Designing a nanobody against DNA damage-inducible protein I

A tryptophan on a helix of DNA damage-inducible protein I is the landmark of this binding site: each of the starting nanobody's binding loops, CDR1, CDR2 and CDR3, reaches it. Around it lie hydrophobic side chains, acidic residues and the backbone of neighboring loops.

The target sequence is: MRIELVISRTKQLPEGAVPALEKELITRLQNQYENCNLTIRRGSQDDLSIVGAADGDKKRIQSILQETWESADDWFYAY

The starting nanobody is: QVQLVESGGGLVQPGGSLRLSCAASGFILRRAVMTWVRQAPGKGPEWIADIWGRVPQYRDDSTKGRFTISRDNAKNTLYLQMTSLKPEDTALYYCTAAYLLLLTPDEPSVYRGPGTQVTVSS

Residues are numbered sequentially along each chain, not by an antibody scheme. However reasonable they look, the structures and binding effects described here are computed, not measured.

The landmark is target Trp69. In the starting complex, Trp52 of the nanobody's CDR2 lies against it and against target residues including Pro14, Trp75 and Phe76. CDR1 meets the target's acidic Glu70 and Asp73, while CDR3 leucines reach toward target Leu5 and Leu65. Each mutant is compared with its parent, the best design up to that point.

The first mutant, R30K in CDR1, is predicted to leave binding about the same. Binder Arg30 rests against target Asp73, whereas lysine only grazes Asp73 and Glu70. The positive charge survives the exchange, and the closer arginine contact appears to add little. The parent keeps Arg30.

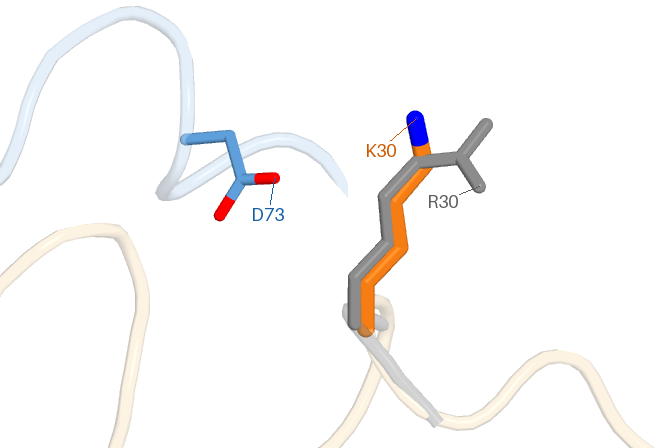
R30K beside target Asp73, with the old side chain in gray, the new one in orange and the target in blue. These views use one predicted model apiece and draw its polar contacts as dashes; a bond that most other predictions lack is treated as absent in the text.

W52Y/G53L, in CDR2, is predicted to weaken binding greatly. The parent's Trp52 fills a broad hydrophobic patch and hydrogen-bonds to the backbone of target Trp69, while Gly53 skims target Ala72, Asp73 and Phe76. The mutant cannot be placed reliably on the target, so its contacts are unknown. A smaller ring could cover less surface, and leucine could crowd the space beside it, but these effects cannot be separated. Both substitutions are dropped.

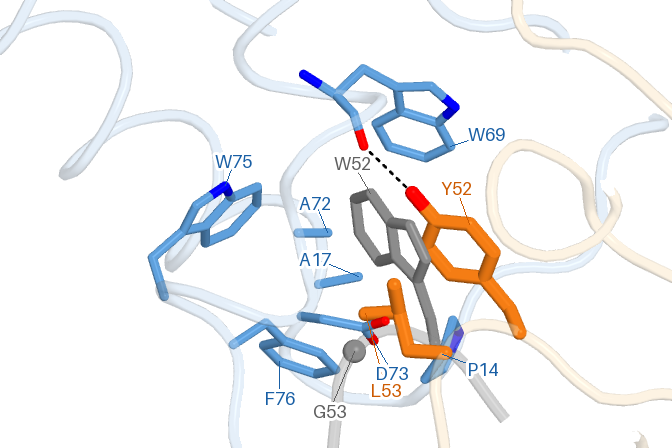
W52Y/G53L among target Pro14, Trp69, Ala72, Asp73, Trp75 and Phe76.

With A32I/L100V, spanning CDR1 and CDR3, predicted binding is weaker. Binder Ala32 brushes target Trp69, but isoleucine finds no lasting contact. The shorter Val100 stays with Trp69, trades target Leu5 for Ile7 and makes a backbone hydrogen bond to Lys11. Binder Leu101 picks up Leu5, yet Leu102 loses target Leu5 and Asp47, and binder Arg54 loses its backbone pairing with target Phe76. These scattered losses may outweigh the gains, and the parent stands.

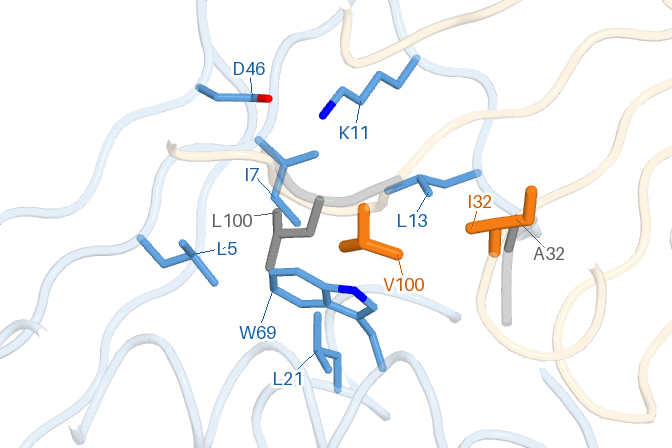
A32I/L100V with target Leu5, Ile7, Lys11 and Trp69.

The CDR2 pair G53R/V55L is predicted to weaken binding sharply and is discarded. In the parent, Val55 lies against the rings of target Phe76 and Tyr77, with Gly53 close to the helix. The mutant has no dependable bound structure. Glycine needs little room and permits backbone angles that other residues resist, so its loss is a plausible cause, although Leu55 may contribute.

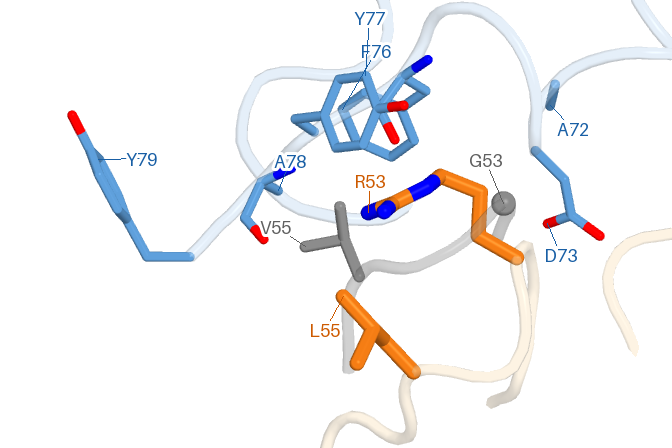
G53R/V55L near target Ala72, Asp73, Phe76 and Tyr77.

L100M/S109Y, in CDR3, makes little difference to predicted binding. Methionine gives up the leucine's contacts with target Leu5 and Trp69, touching Gln66 and bonding to Lys11 through its backbone. Binder Tyr109 exchanges the serine's hydrogen bond to Lys11 for contact with target Ser8, Gln45 and Asp46. Neighboring loop residues also change partners, suggesting that CDR3 has alternative arrangements of similar worth. Neither substitution is kept.

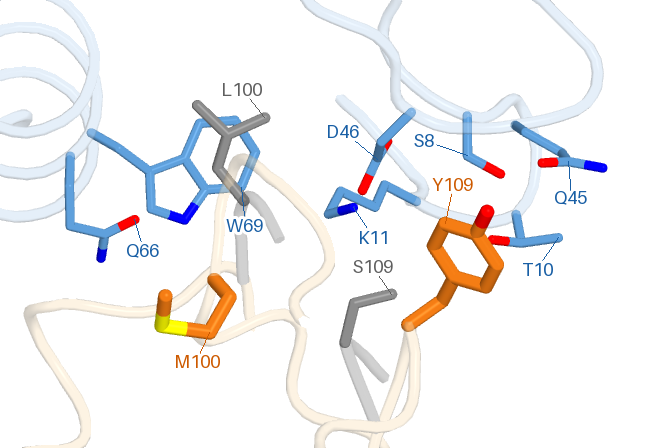
L100M/S109Y with target Ser8, Lys11, Gln45, Asp46, Gln66 and Trp69.

R31K/L103K is predicted to strengthen binding, and it becomes the parent. In CDR1, Lys31 keeps the arginine's contact with target Glu70 and adds a salt bridge to it. In CDR3, Leu103 leans on target Gln62, while its lysine replacement has no settled partner in this model. The salt bridge is a tempting explanation, but replacing a hydrophobic side chain next to a polar surface could also help. Neither substitution can take the credit alone.

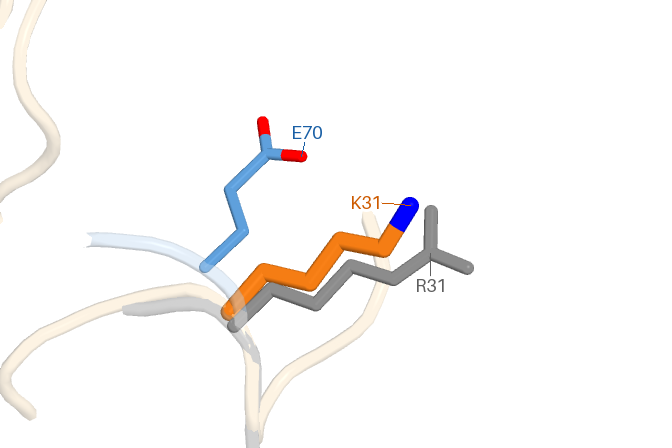
R31K next to target Glu70.

For Y99D/L100W in CDR3, the prediction is essentially unchanged binding. Binder position 99 touches the target only lightly as either tyrosine or aspartate. Trp100 retains the leucine's contacts with target Leu65 and Trp69 and spreads over Leu5, Val6, Ile7 and Asp46. However, the backbone hydrogen bond to target Gln66 disappears, and binder Leu102 loses Leu5. A larger footprint need not be a net gain, and the parent is retained.

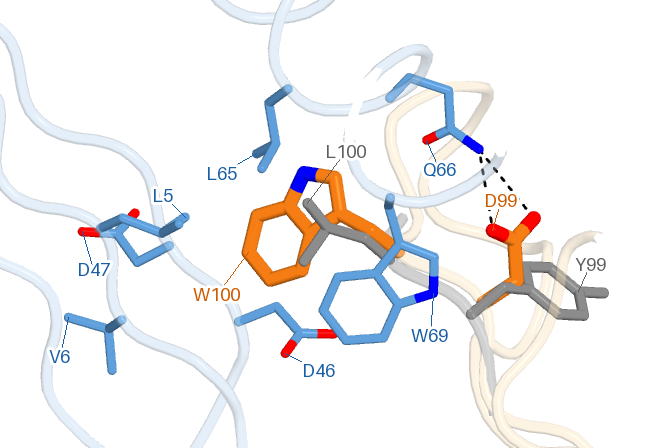
Y99D/L100W with target Leu5, Val6, Asp46, Leu65, Gln66 and Trp69.

G53D/L102A brings a large predicted weakening of binding and is set aside. In CDR2, Asp53 hydrogen-bonds to the backbone of target Ala72 and Asp73, but puts its negative charge near that of Asp73. Its neighbor Arg54 loses its hydrogen bonds to the target backbone at Asp73 and Phe76. In CDR3, alanine gives up the leucine's contacts with target Leu5, Asp46, Asp47 and Leu48. A disturbed CDR2 and lost CDR3 packing could both be costly.

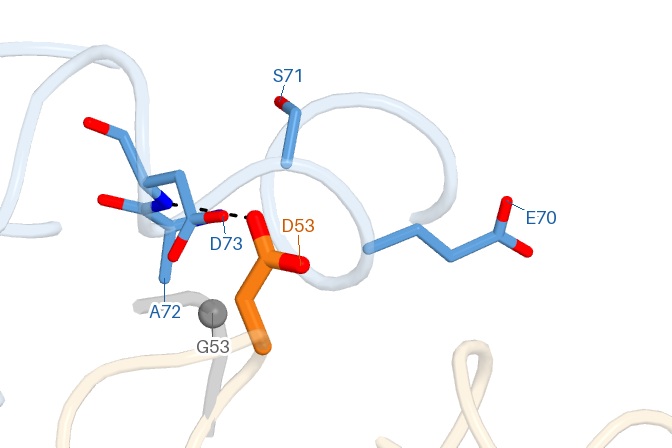
G53D near target Ser71, Ala72 and Asp73, with the old binder overlaid on the new pose.

The single substitution K31E reverses a CDR1 charge and is predicted to have little effect on binding. Glutamate still lies against target Glu70, but like charges replace the salt bridge, and some CDR3 contacts shift. This suggests that the bridge is worth little, perhaps because water screens the charges, and it cautions against crediting it for the earlier gain. Lys31 stays.

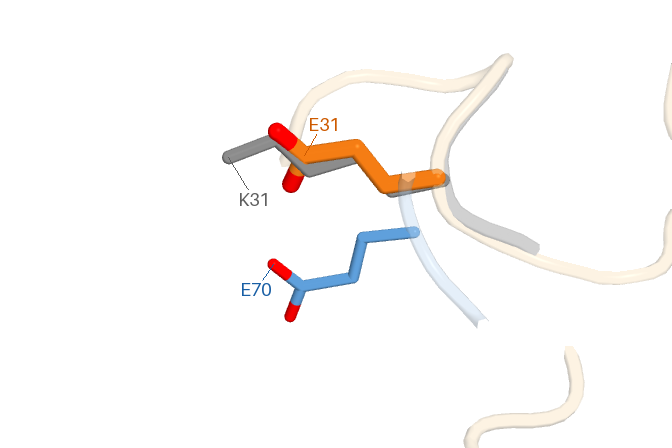
K31E beside target Glu70.

G53L/L102R, across CDR2 and CDR3, is predicted to weaken binding severely. No trustworthy complex emerges, so only the parent's contacts offer clues. Leucine adds bulk where Gly53 approaches the target helix, and arginine brings a charge to where binder Leu102 meets target Leu5 and Leu48, albeit with aspartates nearby. Either could be responsible, and neither is carried forward.

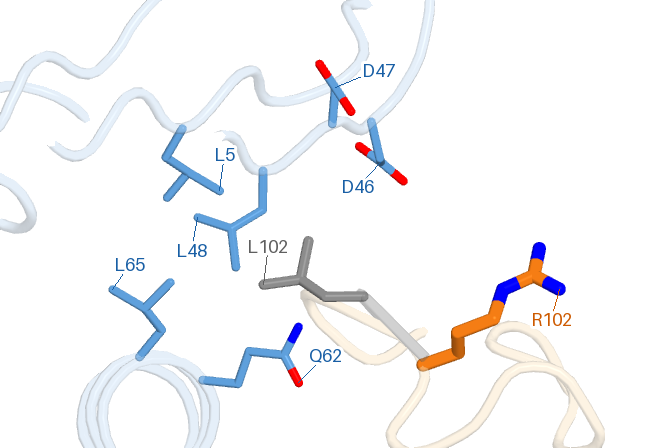
L102R with target Leu5, Asp46, Asp47, Leu48 and Leu65.

Y99F removes a hydroxyl group from CDR3 and is predicted to strengthen binding. The parent's Tyr99 only brushes target Lys11, Asp46 and Trp69. Phe99 makes a backbone hydrogen bond to Lys11, and binder Trp52 regains contact with target Leu21. The gain belongs to this substitution, but the contacts do not fully explain it, since the starting design makes both with tyrosine. A subtle settling of the loop is possible. This mutant is the new parent.

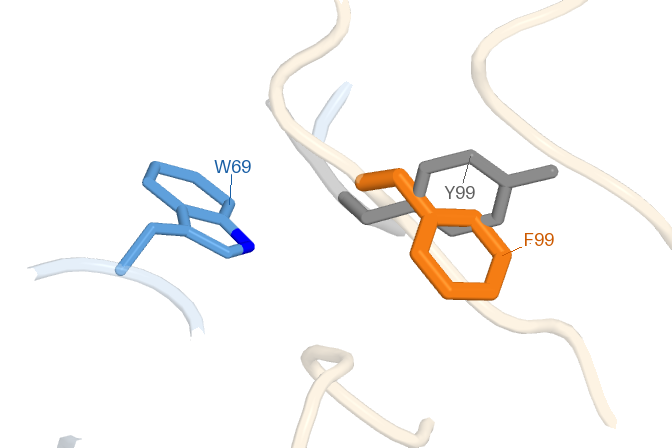
Y99F and target Trp69.

V55R/F99T leaves predicted binding roughly where it is. In CDR2, arginine covers target Phe76, Tyr77 and Ala78 as valine does, and binder Arg54 adds a backbone pairing with Ala78. In CDR3, Thr99 preserves the backbone hydrogen bond to target Lys11, which needs no aromatic ring. The parent keeps Val55 and Phe99.

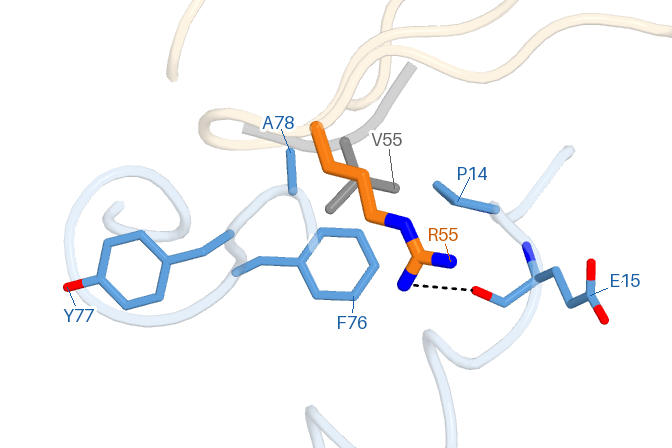
V55R alongside target Phe76, Tyr77 and Ala78.

Much weaker binding is predicted for K31Y/D50Y, which is not kept. In CDR1, tyrosine touches target Glu70 as lysine does. In CDR2, Asp50 hydrogen-bonds to target Gln12; the bulkier tyrosine loses that bond and makes one to the backbone of Leu13. Binder Ala98 also loses its backbone hydrogen bond to target Trp69. The contacts point toward position 50, where a short polar side chain may fit best, though it is not tested alone.

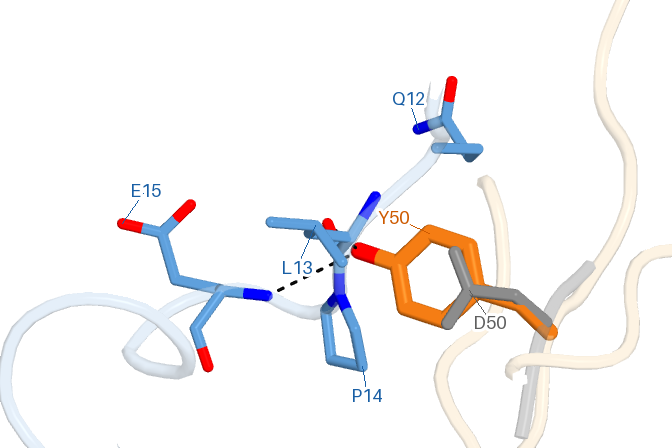
D50Y against target Gln12, Leu13, Pro14 and Glu15.

V33Y/K103P is predicted to weaken binding by a wide margin. Val33 in CDR1 touches target Trp69, while tyrosine extends along the target loop from Lys11 to Pro14 and bonds to its backbone. Meanwhile, hydrogen bonds from binder Asp50 to target Gln12 and from binder Trp52 to the Trp69 backbone vanish, as though the ring displaces its neighbors. In CDR3, proline constrains the backbone and removes the contacts that Lys103 makes with target Gln62 and Ser63 in this parent. Both substitutions are rejected.

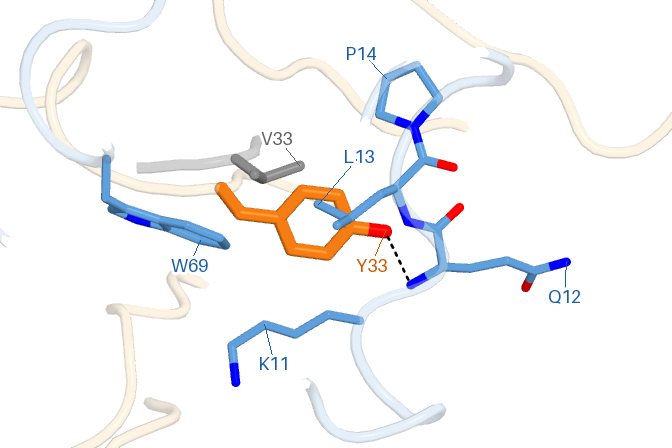
V33Y with target Lys11, Gln12, Leu13, Pro14 and Trp69.

The CDR2 mutant W52Y/Q57N is predicted to weaken binding. Tyr52 keeps the hydrogen bond to the backbone of target Trp69 but no longer packs against Leu13, Ala17, Leu21 or Trp69 itself. The shorter Asn57 still meets target Pro14 but loses the glutamine's hydrogen bond to the Glu15 backbone. Both side chains seem to fall short of their partners, and the parent is unchanged.

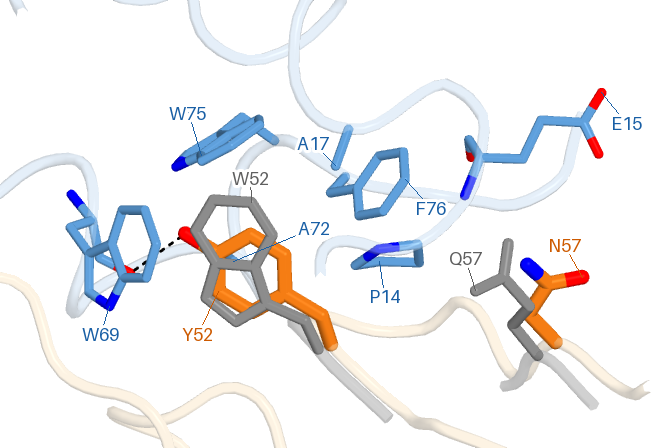
W52Y/Q57N among target Pro14, Glu15, Ala17, Trp69, Trp75 and Phe76.

P56V/Q57E, also in CDR2, is predicted to strengthen binding, and both substitutions are kept. Binder position 56 has no stable target contact as proline or valine. Glu57 preserves the hydrogen bond to the backbone of target Glu15, despite the nearby like charge. Elsewhere, binder Val33 gains target Leu13 and binder Val55 gains target Pro14. Removing proline may let the loop settle closer, but the contacts do not show which substitution helps.

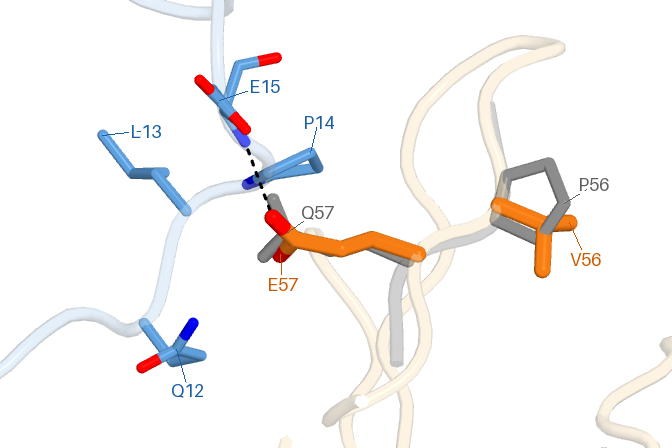
P56V/Q57E near target Gln12, Leu13, Pro14 and Glu15.

The best design overall carries R31K/P56V/Q57E/Y99F/L103K. It is predicted to bind far more strongly than the starting nanobody, and its interface is modelled with confidence.

Its sequence is: QVQLVESGGGLVQPGGSLRLSCAASGFILRKAVMTWVRQAPGKGPEWIADIWGRVVEYRDDSTKGRFTISRDNAKNTLYLQMTSLKPEDTALYYCTAAFLLLKTPDEPSVYRGPGTQVTVSS

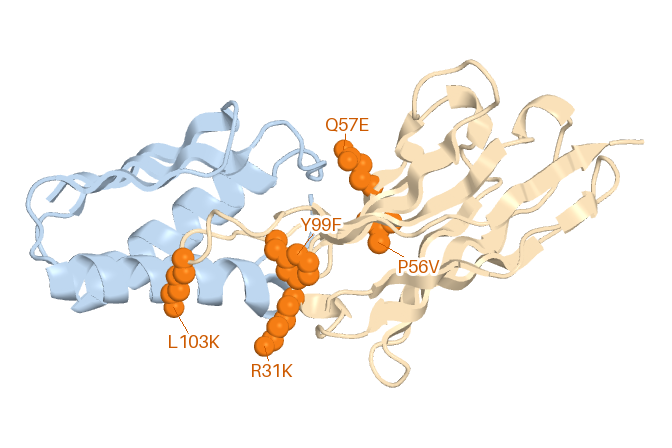
The whole final complex, with the target in pale blue, the binder in pale orange and side chains that differ from the start as orange spheres.

For this target, the predictions favor a large aromatic anchor at binder position 52, with tryptophan spanning the patch around target Pro14, Trp69, Trp75 and Phe76. Beside it they favor Gly53: every mutant replacing it fares much worse, although each carries a second substitution. Compact Val33 and Asp50 suit the target loop around Gln12, Arg54 holds the target backbone, and position 57 appears to need the reach of glutamine or glutamate.

In CDR3, the favored pattern is phenylalanine at 99, a hydrophobic residue at least as large as leucine at 100, and leucine at 102 against target Leu5, Leu48 and Leu65. Lys31 with Lys103, and Val56 with Glu57, are supported as pairs, though the charge at 31 seems to matter little. The changes to avoid, judging from paired substitutions, are a side chain at 53, bulky rings at 33 or 50, a smaller ring at 52, a tiny or charged residue at 102 and possibly proline at 103.